# A minibinder against a Legionella DUF6869 domain-containing protein

The starting design was a 73-residue minibinder that rested two helices against a DUF6869 domain-containing protein from Legionella.

Target sequence: MTWKPPDYMLTIYCPFHKILSMPNEYISLAEAYLEAFRRQQYDDSLAVRIDKLIAEPIAGVSLIEALLAQATNLAELAYIAAGPLEDFFIKNYEVLEEPFDKLLRTNSKMRQALTGVWISQNTKARIVLDKLLDKYHLNYGSL

Starting design: DRAEERRELIAELRELLPDDDRVGSHFEHLDPEVVDRFLDEKLDAILEAIESGGRHAIRDLFRQARVEYAAAR

Co-folded model of the target and the binder:
């Protein structure tokens, strides 16, 4: 199932090295997304691209990491938390994989942004969120 | 009155986003005064998004409100 790079790496299988250039493509997309927020210029095409990537449990983590790296203040973290991070969590909470856990362990902006994710009580997604918040001693809604 | 107008607009938003719990969770976390202010300030944008069926645009309005909420704390 999983194949290891003899030749180049880690990706989902990718025909002929059509590896999405994950860091560069995501860095550019993250930059554009936050710049649209900074200028208050909503861009529907960016929103569609973001929504597609955050639906994937692995690629979505890379996009979230790129967004967090671009964030420079609380407002931008709140924007990421309320949008891509929350959407990712709602879609993927049942299948969270190692890249998500690693990002949460190693990135303080990730932990901070997670406290800005709002999910209704008494849902399965909220139960998972609360366990993660407890694991890292974080308070729901504190962002 | 204002509370009635708020409830009616929220009901319309729930119909536009029927499978998106965000409308419910968003308004559960905010004081009624903050909700009224959001709806008053964003009314034209909400109505435009409703006419165009722009679900992503409506979601962005909620994201902006969450940013404003965080800044006010």
């Amino acid at each position: 199932m999983t194949w290891k790079p003899p030749d180049y790496m880690l990706t989902i299988y990718c025909p002929f090295h059509k590896i999405l250039s994950m860091p560069n493509e995501y860095i550019s997309l993250a930059e554009a997304y936050l710049e649209a927020f900074r200028r208050q210029q909503y861009d529907d095409s960016l929103a569609v691209r973001i929504d597609k990537l955050i639906a994937e449990p692995i690629a979505g983590v890379s996009l979230i990491e790129a967004l967090l790296a671009q964030a420079t203040n609380l407002a931008e973290l709140a924007y990421i938390a309320a949008g891509p991070l929350e959407d990712f969590f709602i879609k993927n909470y049942e299948v969270l994989e190692e890249p998500f856990d690693k990002l949460l362990r190693t990135n303080s902006k990730m932990r901070q942004a997670l406290t800005g994710v709002w999910i209704s009580q008494n849902t399965k997604a909220r139960i998972v969120l609360d366990k993660l918040l407890d694991k890292y001693h974080l308070n729901y809604g504190s962002l | 009155d204002r509370a009635e107008e708020r409830r009616e607009l929220i009901a319309e938003l729930r119909e536009l986003l029927p499978d998106d719990d965000r409308v419910g969770s968003h308004f559960e976390h905010l004081d009624p005064e903050v909700v009224d202010r959001f709806l008053d300030e964003k009314l034209d944008a909400i109505l435009e998004a409703i006419e165009s069926g722009g679900r992503h645009a409506i979601r962005d309005l909620f994201r902006q409100a969450r940013v404003e909420y965080a800044a006010a704390r």

Binder helix 4 ran from target A47 and V48, past Y42 and Y79, to E86 and W118. Binder helix 2 also met target E86 and W118, and reached S120 and Y140. All structures and binding outcomes here were predicted by computer, not measured. Each design was built from and compared with the incumbent, the best design up to that point.

## The middle of helix 4 and its neighbours

Following D60Y, the binder was predicted to bind less tightly than the starting design, which remained the incumbent. The aspartate had lain against target Y42 and hydrogen-bonded to Y79. The tyrosine lost that bond and met target F37, A78 and Y79 in a different pose, suggesting that the ring did not suit the original arrangement.

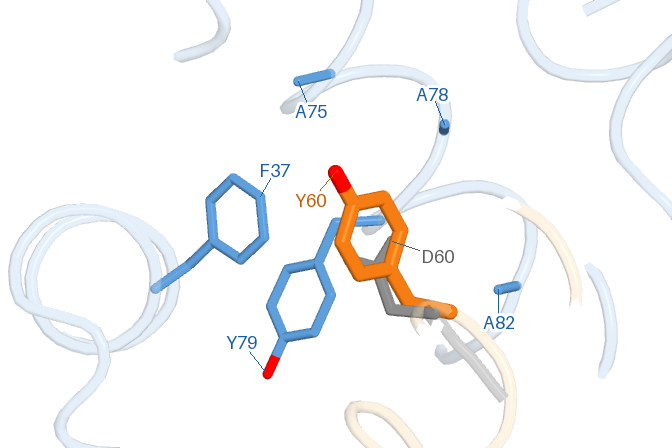
D60Y with the old binder laid onto the new pose, showing the old side chain in gray, the new in orange, and target F37, A78 and Y79 among the residues in blue. Dashes in these pictures mark polar contacts in a single prediction; the discussion ignores those that don't recur across predictions.

Predicted affinity increased with S25A and R63Q, and both were carried forward. Binder position 25 only grazed the target before and after. Q63 kept the arginine's hydrogen bond to target Y33 and its packing against Y79, A82 and G83, and added a bond to the Y79 backbone. A shorter, neutral amide may fit better there, but neither change was tested alone.

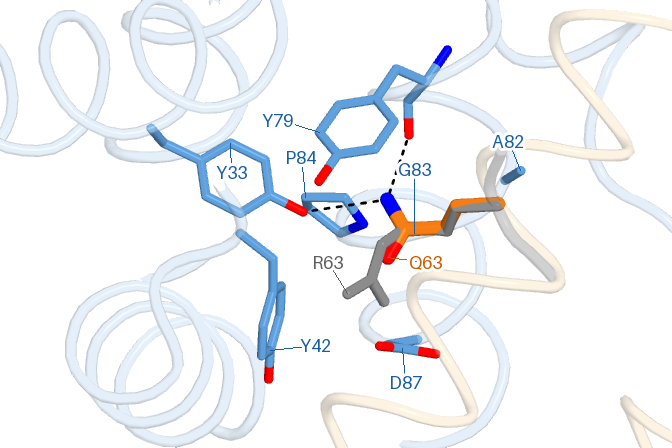
R63Q beside target Y33, Y79, A82 and G83.

The R66Q complex was modelled as less tightly bound than the incumbent. Glutamine preserved the contacts with target A82 and W118 and the hydrogen bond to the G116 backbone, but could not form the salt bridge with E86. This pointed to the positive charge as a useful part of the arginine.

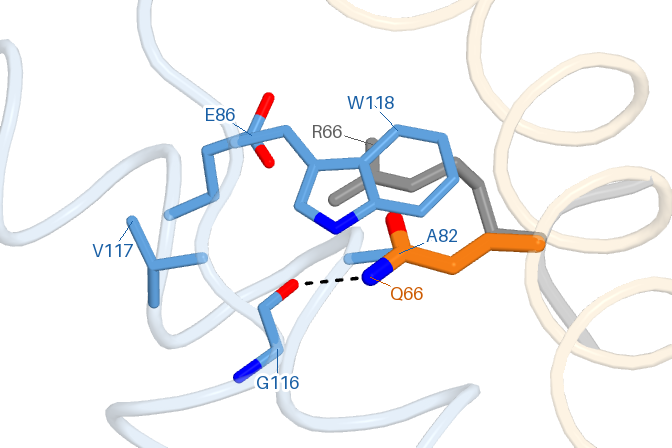
R66Q beside target A82, E86, G116 and W118.

With R55E and R66D, the binder was expected to bind far less tightly. It could not be placed reliably, so its new contacts were unknown. R55 had only brushed target D51, whereas R66 had paired with target E86. Both changes put acids where acidic target residues had been close, making repulsion a plausible cause.

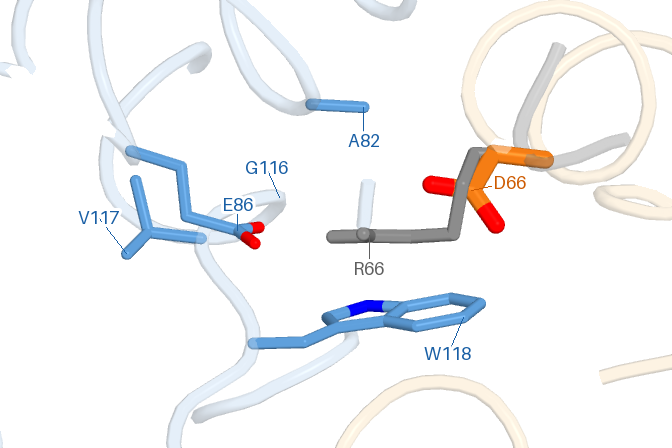
R66D with target E86, G116 and W118.

Computed affinity decreased after H26R and Q64T. H26 had rested on target W118 and Q64 on target F37, while their replacements made only glancing contacts. Losing the packing against either aromatic ring could have accounted for the decline.

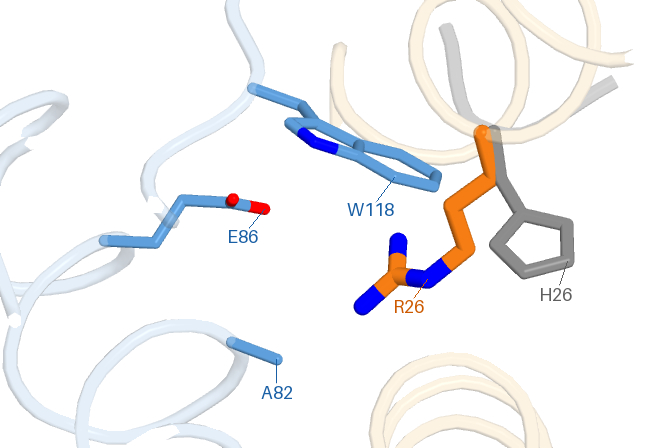
H26R near target A82, E86 and W118.

## Along the length of helix 4

The complex carrying D60Y and R73Y was predicted to be weaker than the incumbent. Y60 lay against target Y42 and Y79, again without the aspartate's hydrogen bond. Binder position 73 traded a bond to the backbone of target L143 for contact with W118, which binder Y69 no longer covered. The new aromatic contacts apparently did not repay these losses.

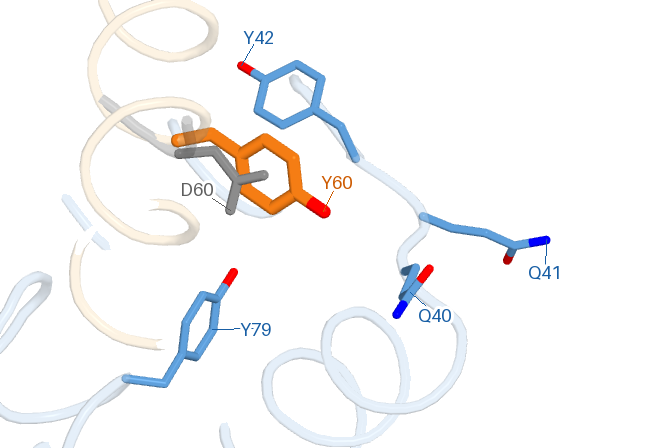
D60Y beside target Q40, Q41, Y42 and Y79.

Following H56I, the binder was predicted to hold the target less tightly. Histidine had sat against target A47, V48 and D51, hydrogen-bonding to D51 and, through its backbone, to Y42. Isoleucine scarcely reached this patch, and its branched hydrocarbon side chain offered no partner for the acid.

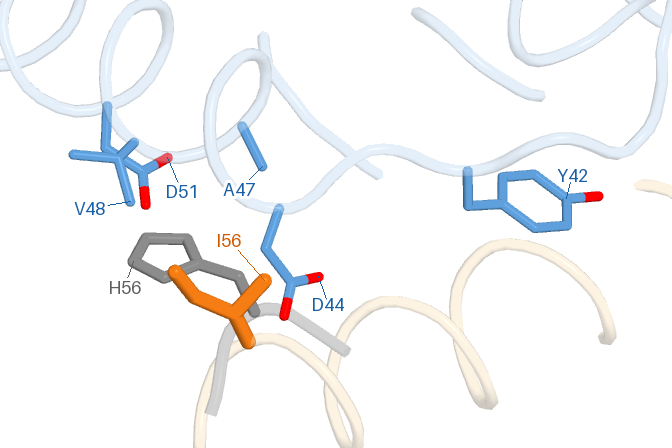
H56I near target Y42, A47, V48 and D51.

Modelled affinity stayed about the same with Q63F, and the incumbent kept Q63. Phenylalanine gave up both hydrogen bonds but still covered target Y79, A82 and G83, while binder D60 gained packing against target Y79. Either those bonds contributed little or the packing made up for them.

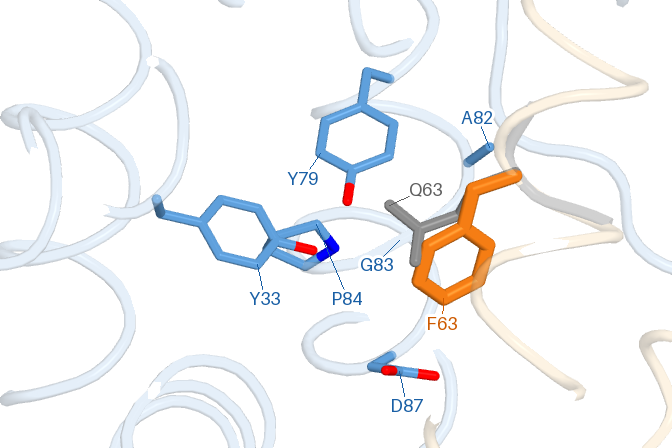
Q63F beside target Y33, Y79, A82 and G83.

The Q64M and R66W variant formed a far weaker predicted complex than the incumbent. No dependable pose emerged to explain why. Tryptophan could not have reproduced the salt bridge from R66 to target E86, and its bulk may have been hard to accommodate, though the methionine's share was not separated.

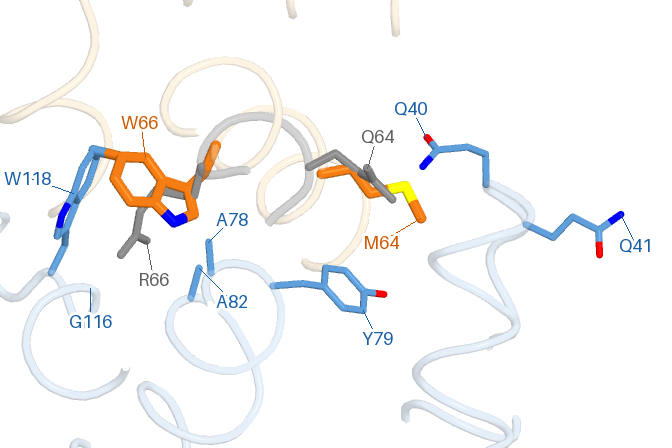
R66W and Q64M with target Q40, Y79, A82 and W118.

After D60F and Q64F, the binder was expected to bind far less tightly. F60 met target Q41, Y42 and Y79, F64 met target F37 and Q40, and binder H56 gained packing against target Y42. The hydrogen bond to target Y79 was gone again, but the contacts did not fully explain so large a drop.

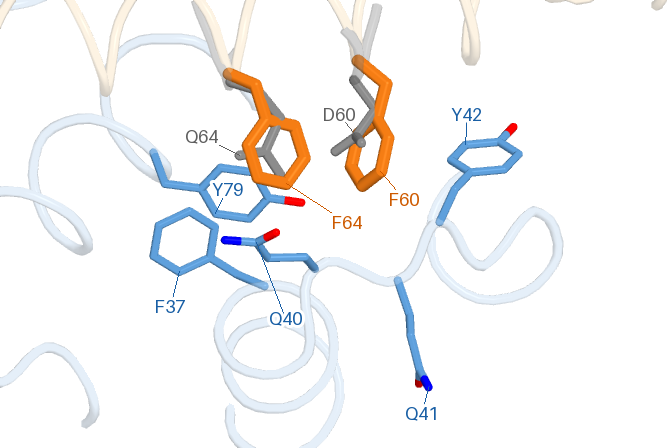
D60F and Q64F beside target F37, Q40, Q41, Y42 and Y79.

Predicted affinity fell sharply with Q63S and R66L, and the binder's placement became uncertain. Serine was probably too short to cover the surface that Q63 had, and leucine had no charge to offer target E86. Either loss may have contributed.

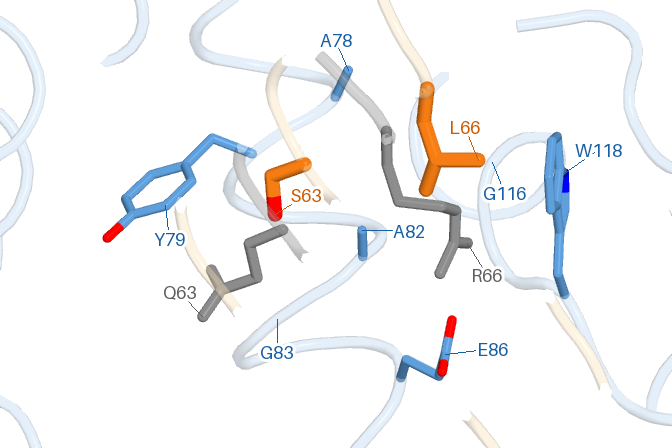
Q63S and R66L with target Y79, A82, E86 and W118.

## Helix 2 and the central contacts

The G24D complex was computed to bind more tightly than the incumbent, and the change was kept. Glycine had made no lasting contact, and aspartate only skimmed target S120. One helical turn away, however, binder E28 gained packing against target Q121 and a hydrogen bond to its backbone. The benefit may have been indirect, perhaps because replacing a flexible glycine steadied helix 2.

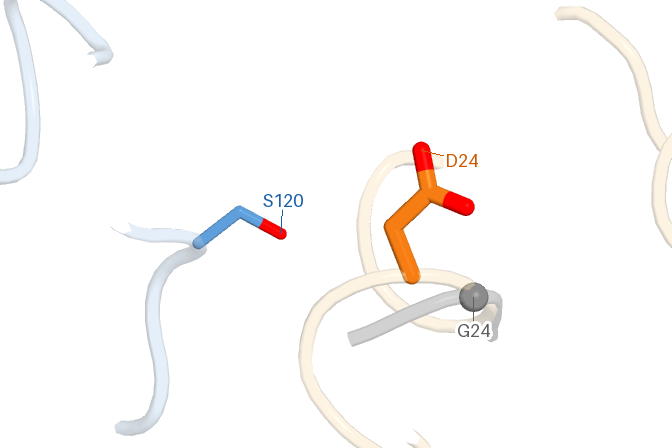
G24D near target S120.

Following D60F and R66F, the binder was predicted to bind far less tightly. There was no trustworthy pose to inspect. Phenylalanine could supply neither the hydrogen bond to target Y79 nor the salt bridge to target E86, so the result agreed with earlier losses at both positions.

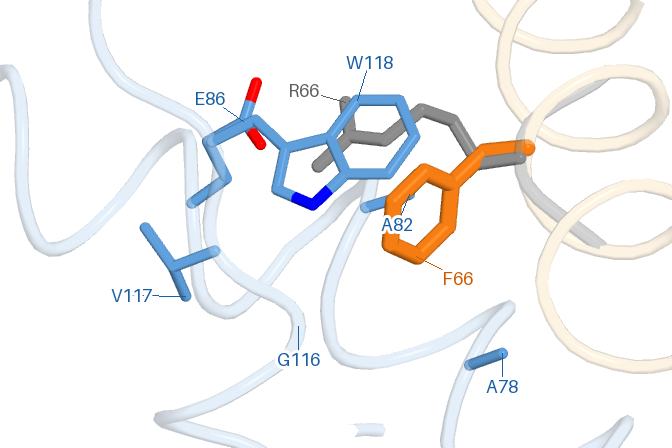
R66F with target A82, E86, G116 and W118.

Expected affinity decreased with E28D and H29E. The shorter D28 lost its hold on target Q121, while E29 exchanged the histidine's packing against target W118 and Y140 for a salt bridge with R126. Binder R73 gained contact with target S142, but binder A25 and R55 lost their bonds to target S120 and D51, respectively. The new charge pair seemed too little compensation.

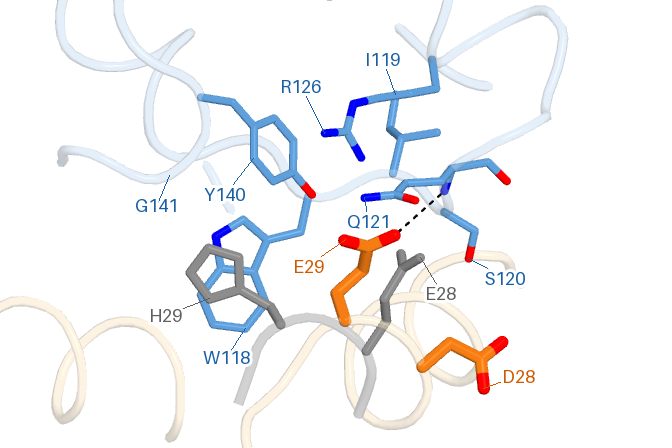
H29E and E28D beside target W118, S120, Q121, R126 and Y140.

The complex with H26F and D31P was predicted to be tighter, and this design became the incumbent. F26 touched target W118 only lightly, and binder position 31 had no steady contact before or after. Elsewhere, binder D21, E28 and Q64 gained interactions with target I90, S120 and Y79, respectively, while binder R22 lost its bridge to target E86 and binder A25 its contacts with target I119 and S120. These mixed shifts gave no clear explanation, although proline may have stiffened the loop after helix 2.

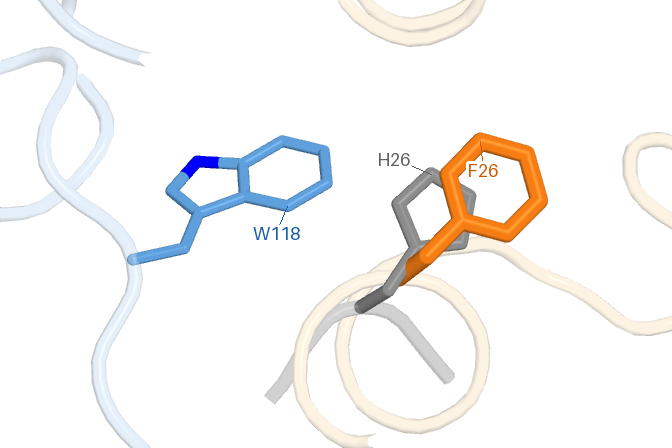
H26F near target W118.

## Around the target's aromatic residues

With Q64M alone, the binder was modelled as binding less tightly. Methionine still lay against target F37 and Y79 but lacked the glutamine's hydrogen bond to Q40. That suggested a role for the amide, though several contacts elsewhere also came and went.

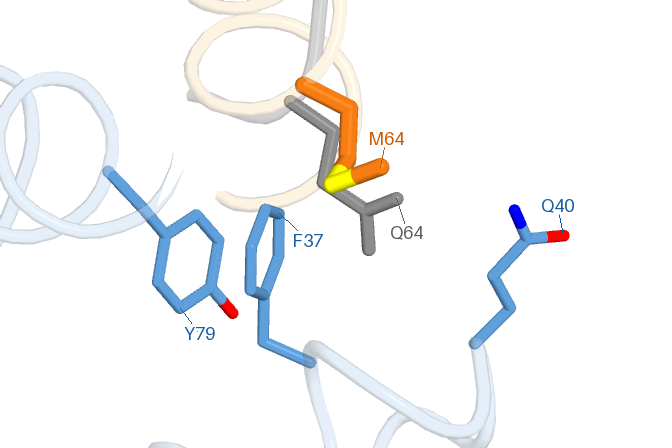
Q64M beside target F37, Q40 and Y79.

Computed affinity decreased following H29N and D60Y. Asparagine retained the histidine's contacts with target W118 and Y140, including the hydrogen bond. Y60 once more lost the bond to target Y79, making it the likelier cause, since that change had also fared worse on its own.

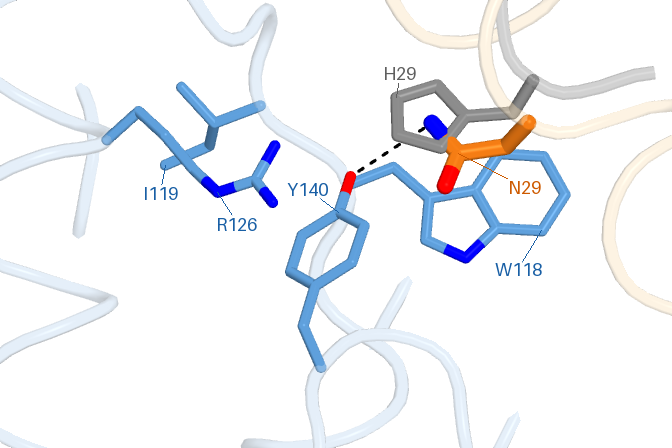
H29N beside target W118, I119, R126 and Y140.

The H56F and A70W complex was predicted to bind less tightly than the incumbent. F56 covered target A47, V48 and D51, and W70 extended beyond target W118 to A78, G141 and L143. Binder R22 and R59 gained salt bridges, while binder D21 and Q64 lost packing against target I90 and Y79. The broader contacts at the changed positions left the decline unexplained.

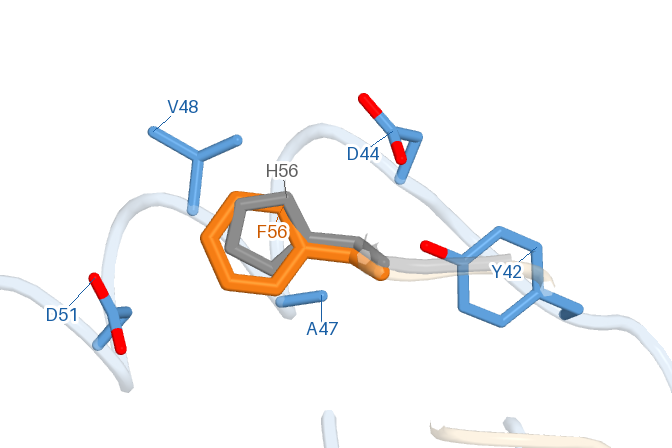
H56F beside target A47, V48 and D51.

## The interface as a whole

The best design carried G24D, S25A, H26F, D31P and R63Q. It had a confidently modelled interface and was predicted to bind far more tightly than the start.

Final design: DRAEERRELIAELRELLPDDDRVDAFFEHLPPEVVDRFLDEKLDAILEAIESGGRHAIRDLFQQARVEYAAAR

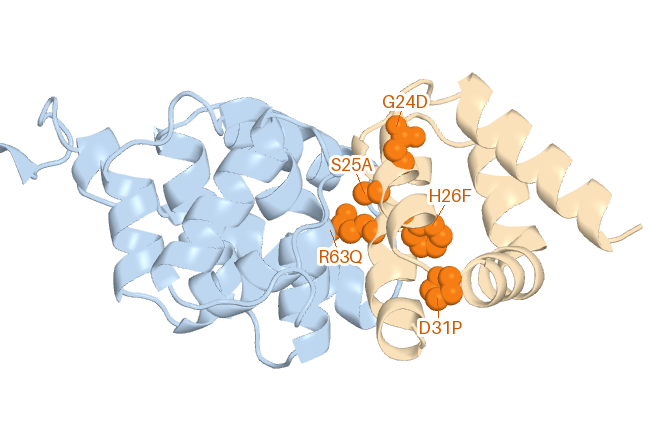
The whole final complex, with the target pale blue, the binder pale orange and side chains that differ from the start as orange spheres.

The predictions favored a binder that met this target's aromatic surface with side chains able both to pack and to form polar bonds. On helix 4, that meant arginine at 66 for target E86 and W118, aspartate at 60 for target Y42 and Y79, glutamine at 64 for target F37 and Q40, and histidine at 56 for the target's A47 and V48 patch. Binder position 63 accepted glutamine or phenylalanine against target Y79, A82 and G83.

On helix 2, the favored design held E28 against target S120 and H29 against target W118 and Y140. It also had aspartate in place of glycine at 24, and F26 together with P31 in the following loop, all with little direct contact. The changes to avoid, by these predictions, were replacing R66, putting an aromatic ring at 60, and exchanging the polar side chains at 56 or 64 for hydrophobic ones.